# Reading an Antibody Interface on Ribosomal Protein bS18

## The Target and Its Site

The target was the small ribosomal subunit protein bS18 from Frankiaceae, a component of the bacterial ribosome; the sequence used may be one domain of it. The binder was an antibody Fv, with a heavy chain (HC) and a light chain (LC). Every structure and every change in binding described here was computed by a model; none was measured.

Target sequence: MTNRQRRPVKNPRKKPDILIERGITYVDYKDTALLRMFISDRGKIRSRRVTGLTPKQHREIARAIKNAREMALLPYSTRPR

Starting binder: VH: EVQLVESGGGLVQPGKSLKLSCEASGFTSKNGNTHWVRQAPGRGLESVAYILEARGEIKYADAVKGRFTVSRDNAKNLLFLQMNILKSEDTAMYYCARLEGSFFYWGQGTMVTVSS VL: DIQMTQSPSSLPASLGDRVTINCQASQDLLGNLNWYQQKPGKAPKLLIYYATNLADGVPSRFSGSGSGRDSSFTISSLESEDIGSYYCQQLYELPYTFGPGTKLEIK

Residues were numbered sequentially along each chain, not by an antibody scheme.

The site combined helical residues, among them target I20, E21, R22, A33, L34 and M37, with loop residues such as R13, K15, P16, G23 and I24. It therefore offered both charges, greasy patches and exposed backbone. In the starting model, the side chains of HC S29 and HC N33 hydrogen-bonded to the backbone of target G23 and E21, and HC R55 formed a salt bridge with E21. HC G101 met R22 backbone to backbone, while LC N32 and LC Y50 hydrogen-bonded to R22. LC E93 paired with R13, and LC L94 packed against E21.

## CDR-L3 and CDR-H2 around E21

The first design carried one replacement, LC Y96->E in CDR-L3. Now, when it came to LC Y96->E, binding to the target was predicted to get worse. Y96 had made only slight contact with target E21, and the model could not place the variant with confidence. A likely reason is charge: the replacement put an acid near an acidic target residue. The starting binder remained the working design.

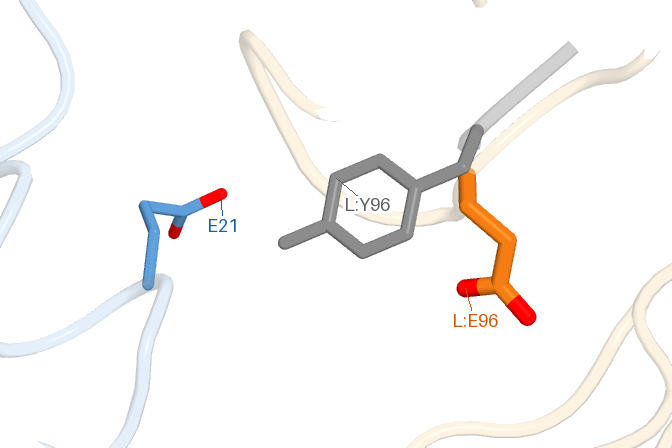
LC Y96->E near target E21, with the old side chain in gray, the new one in orange and the target in blue. Only one of the repeated predictions is pictured each time, with dashes for its possible hydrogen bonds; a bond that most other predictions lack is treated as absent in the text.

The next replacement was HC L52->I in CDR-H2. When it was introduced into the working design, binding to the target was predicted to hold steady. L52 had packed on target E21, and I52 kept no lasting contact. Elsewhere, LC Y50 exchanged its hydrogen bond to R22 for contacts with R36. Leucine and isoleucine are similar in size and greasiness, which may be why so little changed overall. L52 stayed.

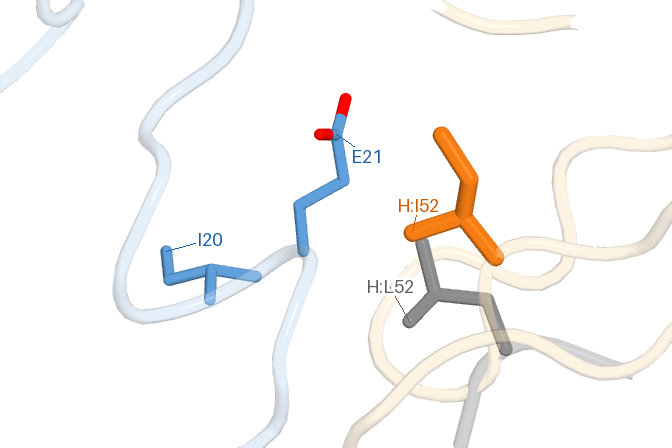
HC L52->I, shown with target I20 and E21.

LC position 96 was then revisited with Y96->T. There was reason to expect that LC Y96->T would make binding to the target stronger. T96 itself held no steady contact, but HC N33 gained a hydrogen bond to the backbone of target I20, and HC A54 and HC R55 came to pack on I20. The contacts of HC S29 with G23 and HC L52 with E21 were lost. One inference is that a small, neutral side chain suited the space near E21. This variant became the working design.

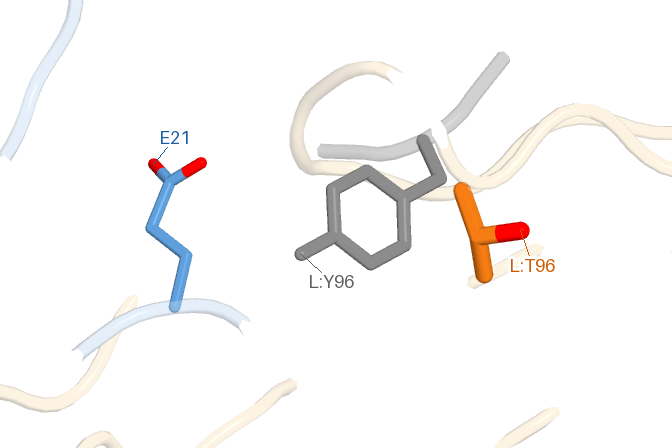
LC Y96->T, shown with target E21.

## The Heavy-Chain Loops over I20 and E21

This design combined HC N33->V, HC A54->P and LC L94->I. As a result of these three replacements, predicted affinity toward the target was lost, by a large margin. N33 had bonded through its side chain to the backbone of I20 and E21, A54 had packed on I20, and L94 on E21. The model found no reliable placement for the variant. Valine cannot make the hydrogen bonds of asparagine, which may have contributed, but the three changes were not separated. The working design was unchanged.

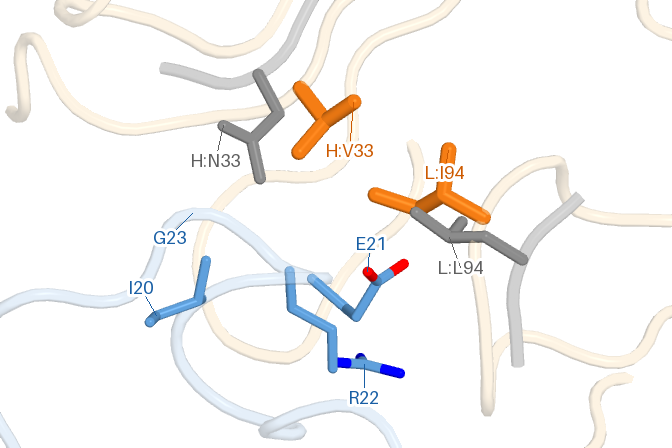
HC N33->V and LC L94->I, shown with target I20, E21, R22 and G23.

A single replacement followed in CDR-H2, HC E53->L. Now, when it came to HC E53->L, binding to the target was predicted to get far worse. E53 had held no steady contact with the target, and the variant could not be positioned with any confidence. The change exchanged a charged side chain for a greasy one, but the contacts did not show why that should matter so much. E53 was retained.

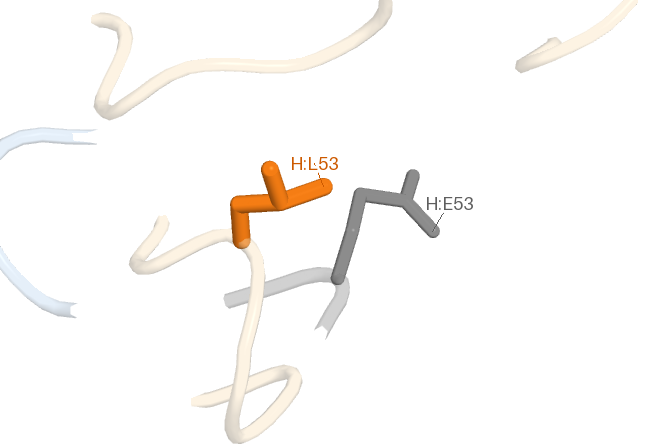
HC E53->L, with no target residue close enough to be drawn.

The next design joined HC L52->F, HC S102->G and LC L94->P. When all three were introduced into the working design, binding to the target was predicted to decline sharply. L52 now packed on target I20, S102 lay close to R22 and D31 without firm contact, and L94 packed on E21. The variant's placement was again unreliable. Phenylalanine is bulkier than leucine, and glycine lacks serine's polar side chain; either change may have hurt, but neither can be blamed alone. None of the three was carried forward.

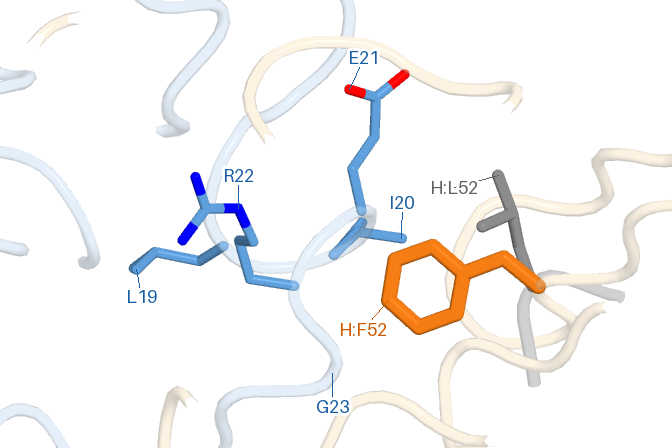
HC L52->F laid onto the earlier design's pose, with target L19, I20, E21, R22 and G23.

## Where CDR-H3 Meets the Light Chain

Three replacements came together here: HC E100->H, LC N53->S and LC L94->S. There was reason to expect that this combination would make binding to the target stronger. H100 stayed in the same light contact with target R22 and G23 as E100, while S53 lost a faint touch on A33. The clearest local change was at LC 94, where packing on E21 gave way to hydrogen bonds to E21 from both the backbone and the side chain of S94. A small polar residue plausibly suited that acid, although the gain belongs to the set and not to S94 alone. The set was carried into the working design.

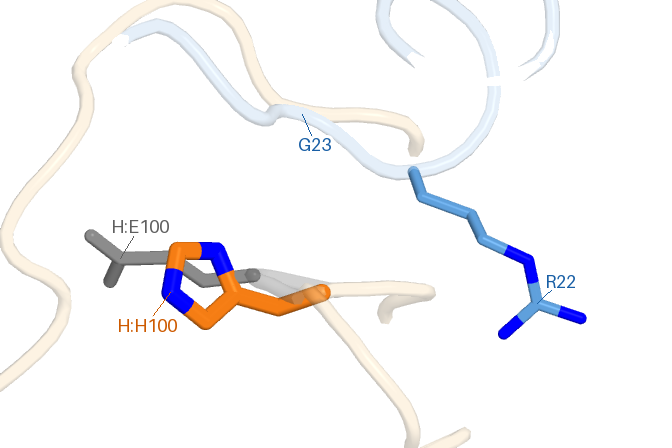
HC E100->H, shown with target R22 and G23.

LC E93->N was tested next. As a result of LC E93->N, predicted affinity toward the target was neither gained nor lost. By this stage E93 packed on target P16 instead of pairing with R13 as it had at the start, and N93 packed on P16 too. The negative charge therefore appeared to add little here. The working design kept E93.

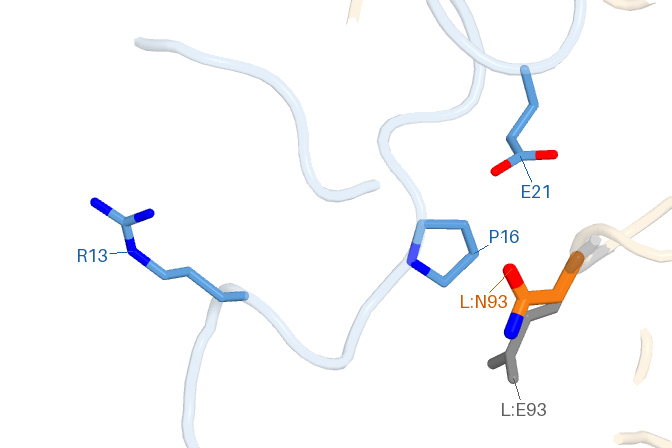
LC E93->N, shown with target R13, P16 and E21.

The following design held HC G101->E, LC N32->Y and LC S94->N. Now, when it came to this trio, binding to the target was predicted to get far worse. G101 had hydrogen-bonded to R22 through its backbone, N32 had also bonded to R22, and S94 had bonded to E21. No trustworthy pose emerged for the variant. All three positions had carried polar contacts, and two of the new side chains were much larger, so crowding is a reasonable suspicion, but the culprit was not isolated. The working design stood.

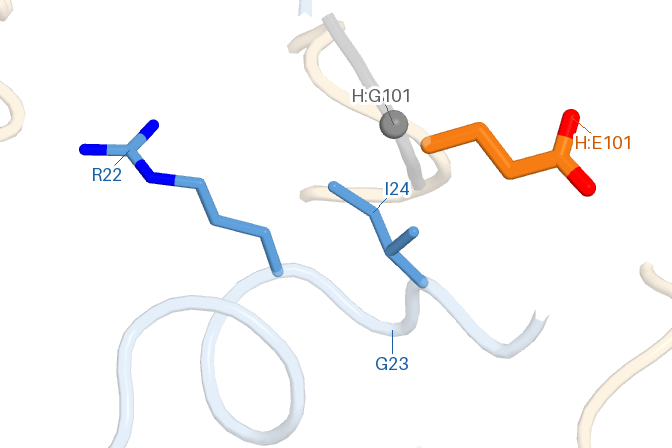
HC G101->E, shown with target R22, G23 and I24.

## CDR-H1 and CDR-L2

HC S29->Y altered CDR-H1. When it was introduced into the working design, binding to the target was predicted to improve. S29 had hydrogen-bonded to the backbone of target G23, and Y29 made no steady contact of its own. HC N33 regained its hydrogen bond to the backbone of I20, while HC L99 stopped packing on E21 and LC Y50 on R36. This mixed balance did not clearly explain the gain. Y29 joined the working design.

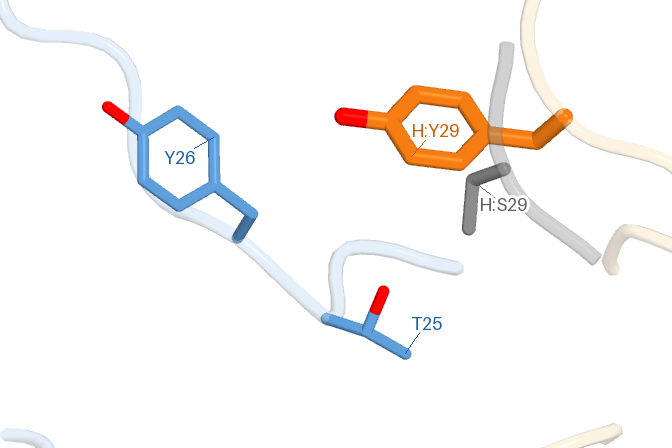
HC S29->Y, the old binder laid onto the new pose, with target T25 and Y26.

In CDR-L2, the replacement was LC Y50->L. There was reason to expect that LC Y50->L would make binding to the target weaker. Y50 had packed on target M37; L50 packed on both M37 and A33, so greasy contact was not what went missing at this position. Contacts were lost on the heavy chain instead: A54 with I20, H100 with I24, and the hydrogen bond from S102 to the backbone of L34. Leucine lacks tyrosine's aromatic ring and hydroxyl, which may matter here. Y50 was kept.

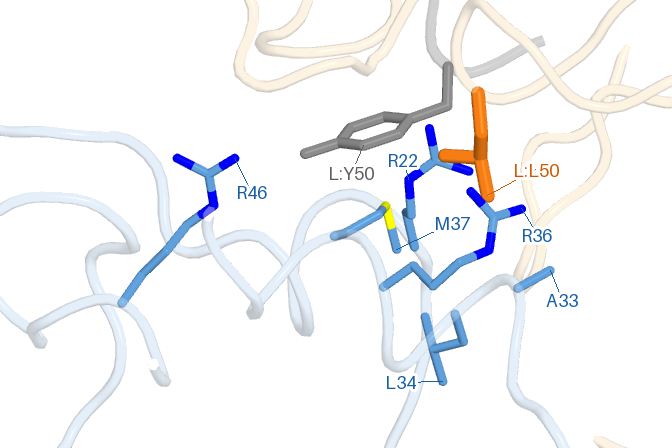
LC Y50->L, shown with target R22, A33, L34, R36, M37 and R46.

## CDR-H2 and CDR-H3 Revisited

HC E53->L was tried again, now in the newer working design. As a result of HC E53->L, predicted affinity toward the target was neither gained nor lost. E53 still had no steady contact, L53 only grazed target T25, and LC L91 gained packing on R22. The same replacement had been predicted far worse in the earlier background, so its effect seemed to depend on the rest of the binder, for reasons the contacts did not reveal. E53 remained.

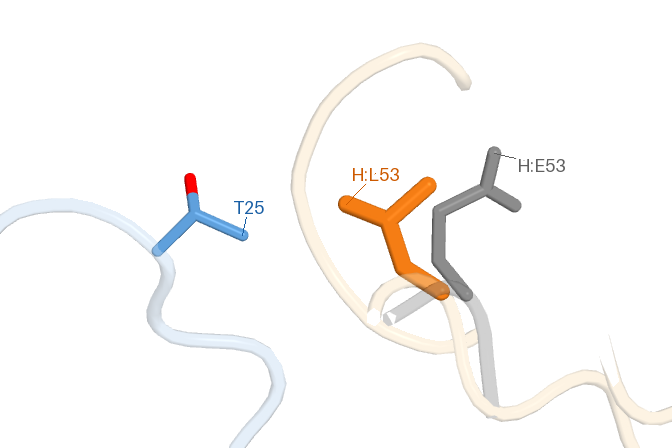
HC E53->L, shown with target T25.

HC S102->N followed in CDR-H3. Now, when it came to HC S102->N, binding to the target was predicted to stay where it was. The side chain of S102 had hydrogen-bonded to the backbone of target A33 and L34; N102 kept the bond to A33 only. Both side chains are polar, which probably explains the tolerance. S102 stayed in place.

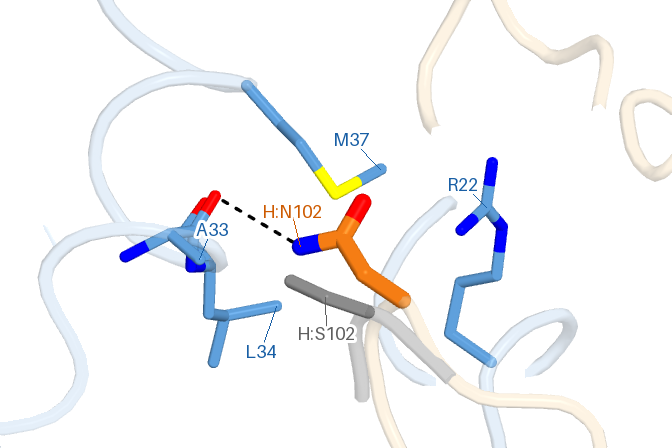
HC S102->N, shown with target R22, A33, L34 and M37.

The next design brought together HC L99->Y, HC G101->V and LC N32->I. When these were introduced into the working design, binding to the target was predicted to decline severely. Y99 still packed on target R22, as L99 had. V101, however, lost G101's backbone hydrogen bonds to R22, and I32 replaced a hydrogen bond to R22 with packing on I18, R22 and M37. Lost polar contact with R22 probably contributed, though the replacements were not tested apart. The working design was not altered.

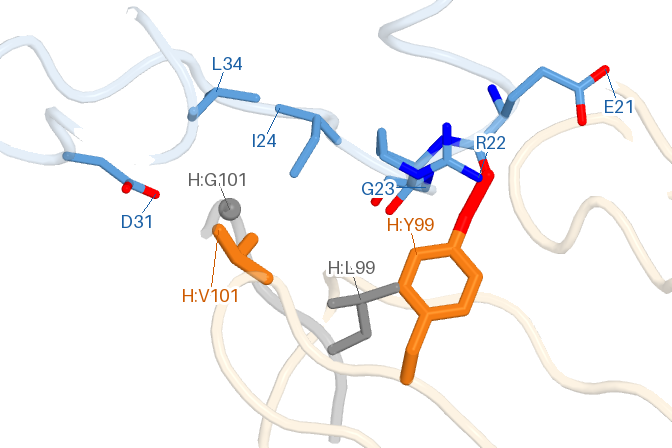
HC G101->V and HC L99->Y, shown with target E21, R22, G23, I24, D31 and L34.

## CDR-H1 at N33

HC N33->R changed one residue in CDR-H1. There was reason to expect that HC N33->R would make binding to the target weaker. N33 had hydrogen-bonded through its side chain to the backbone of target I20 and E21 and packed on G23. R33 formed a salt bridge with E21 instead, and contacts from HC A54 to I20 and HC S102 to L34 also disappeared. The new charge pair apparently did not repay what was lost. N33 was retained.

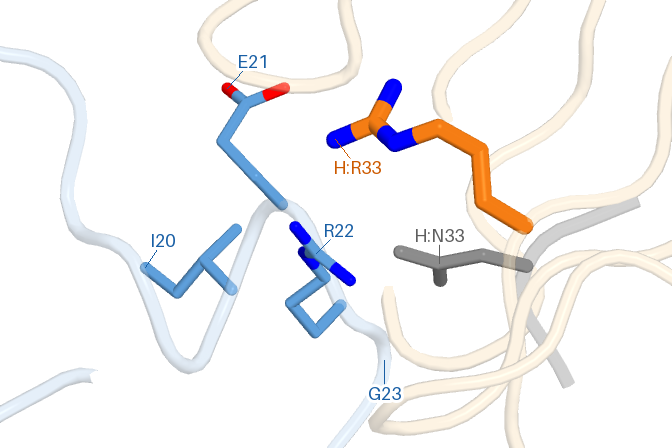
HC N33->R, shown with target I20, E21, R22 and G23.

The overall best was therefore the design that had taken up HC S29->Y, together with the earlier LC Y96->T, HC E100->H, LC N53->S and LC L94->S. Its binding was predicted to be far better than the starting binder's, with moderate confidence in the modelled interface.

Final binder: VH: EVQLVESGGGLVQPGKSLKLSCEASGFTYKNGNTHWVRQAPGRGLESVAYILEARGEIKYADAVKGRFTVSRDNAKNLLFLQMNILKSEDTAMYYCARLHGSFFYWGQGTMVTVSS VL: DIQMTQSPSSLPASLGDRVTINCQASQDLLGNLNWYQQKPGKAPKLLIYYATSLADGVPSRFSGSGSGRDSSFTISSLESEDIGSYYCQQLYESPTTFGPGTKLEIK

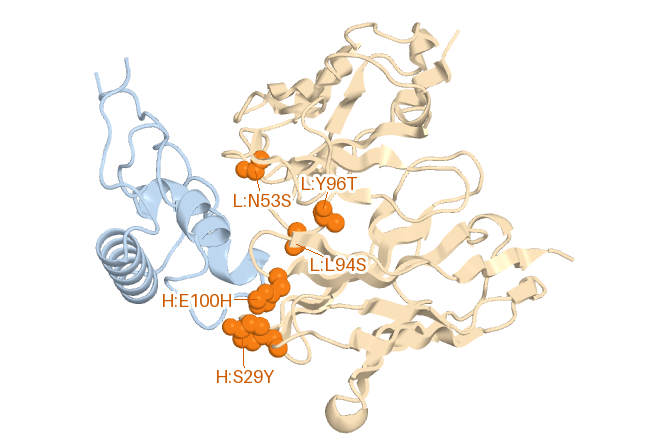
The whole final complex, with the target in pale blue, the binder in pale orange and the side chains that differ from the start as orange spheres.

## What This Target Wants from a Binder

The predictions favored a polar core around target I20, E21 and R22, framed by modest greasy contacts. At HC 33 they favored asparagine, whose side chain reached the backbone of I20 and E21; arginine alone was predicted weaker, and valine appeared only in a failing set. HC G101 and LC N32 both bonded to R22. Their replacements always came together, in sets predicted far worse, so keeping both is prudent but not proven.

Near E21, LC 96 favored small, neutral threonine over tyrosine, and glutamate was worse still. LC S94 offered hydrogen bonds to E21, but its benefit was never separated from its companions. HC 102 accepted serine or asparagine, which suggests a polar side chain for the backbone of A33 and L34. LC 50 favored tyrosine over leucine beside M37.

Some positions were more forgiving: HC 52 took leucine or isoleucine, and LC 93 took glutamate or asparagine beside P16. HC 29 favored tyrosine over serine without a clear contact to explain it, and leucine at HC 53 depended on its background. The predictions advise against adding acid beside E21, giving up N33's backbone contacts for a single salt bridge, or changing several R22-facing residues at once.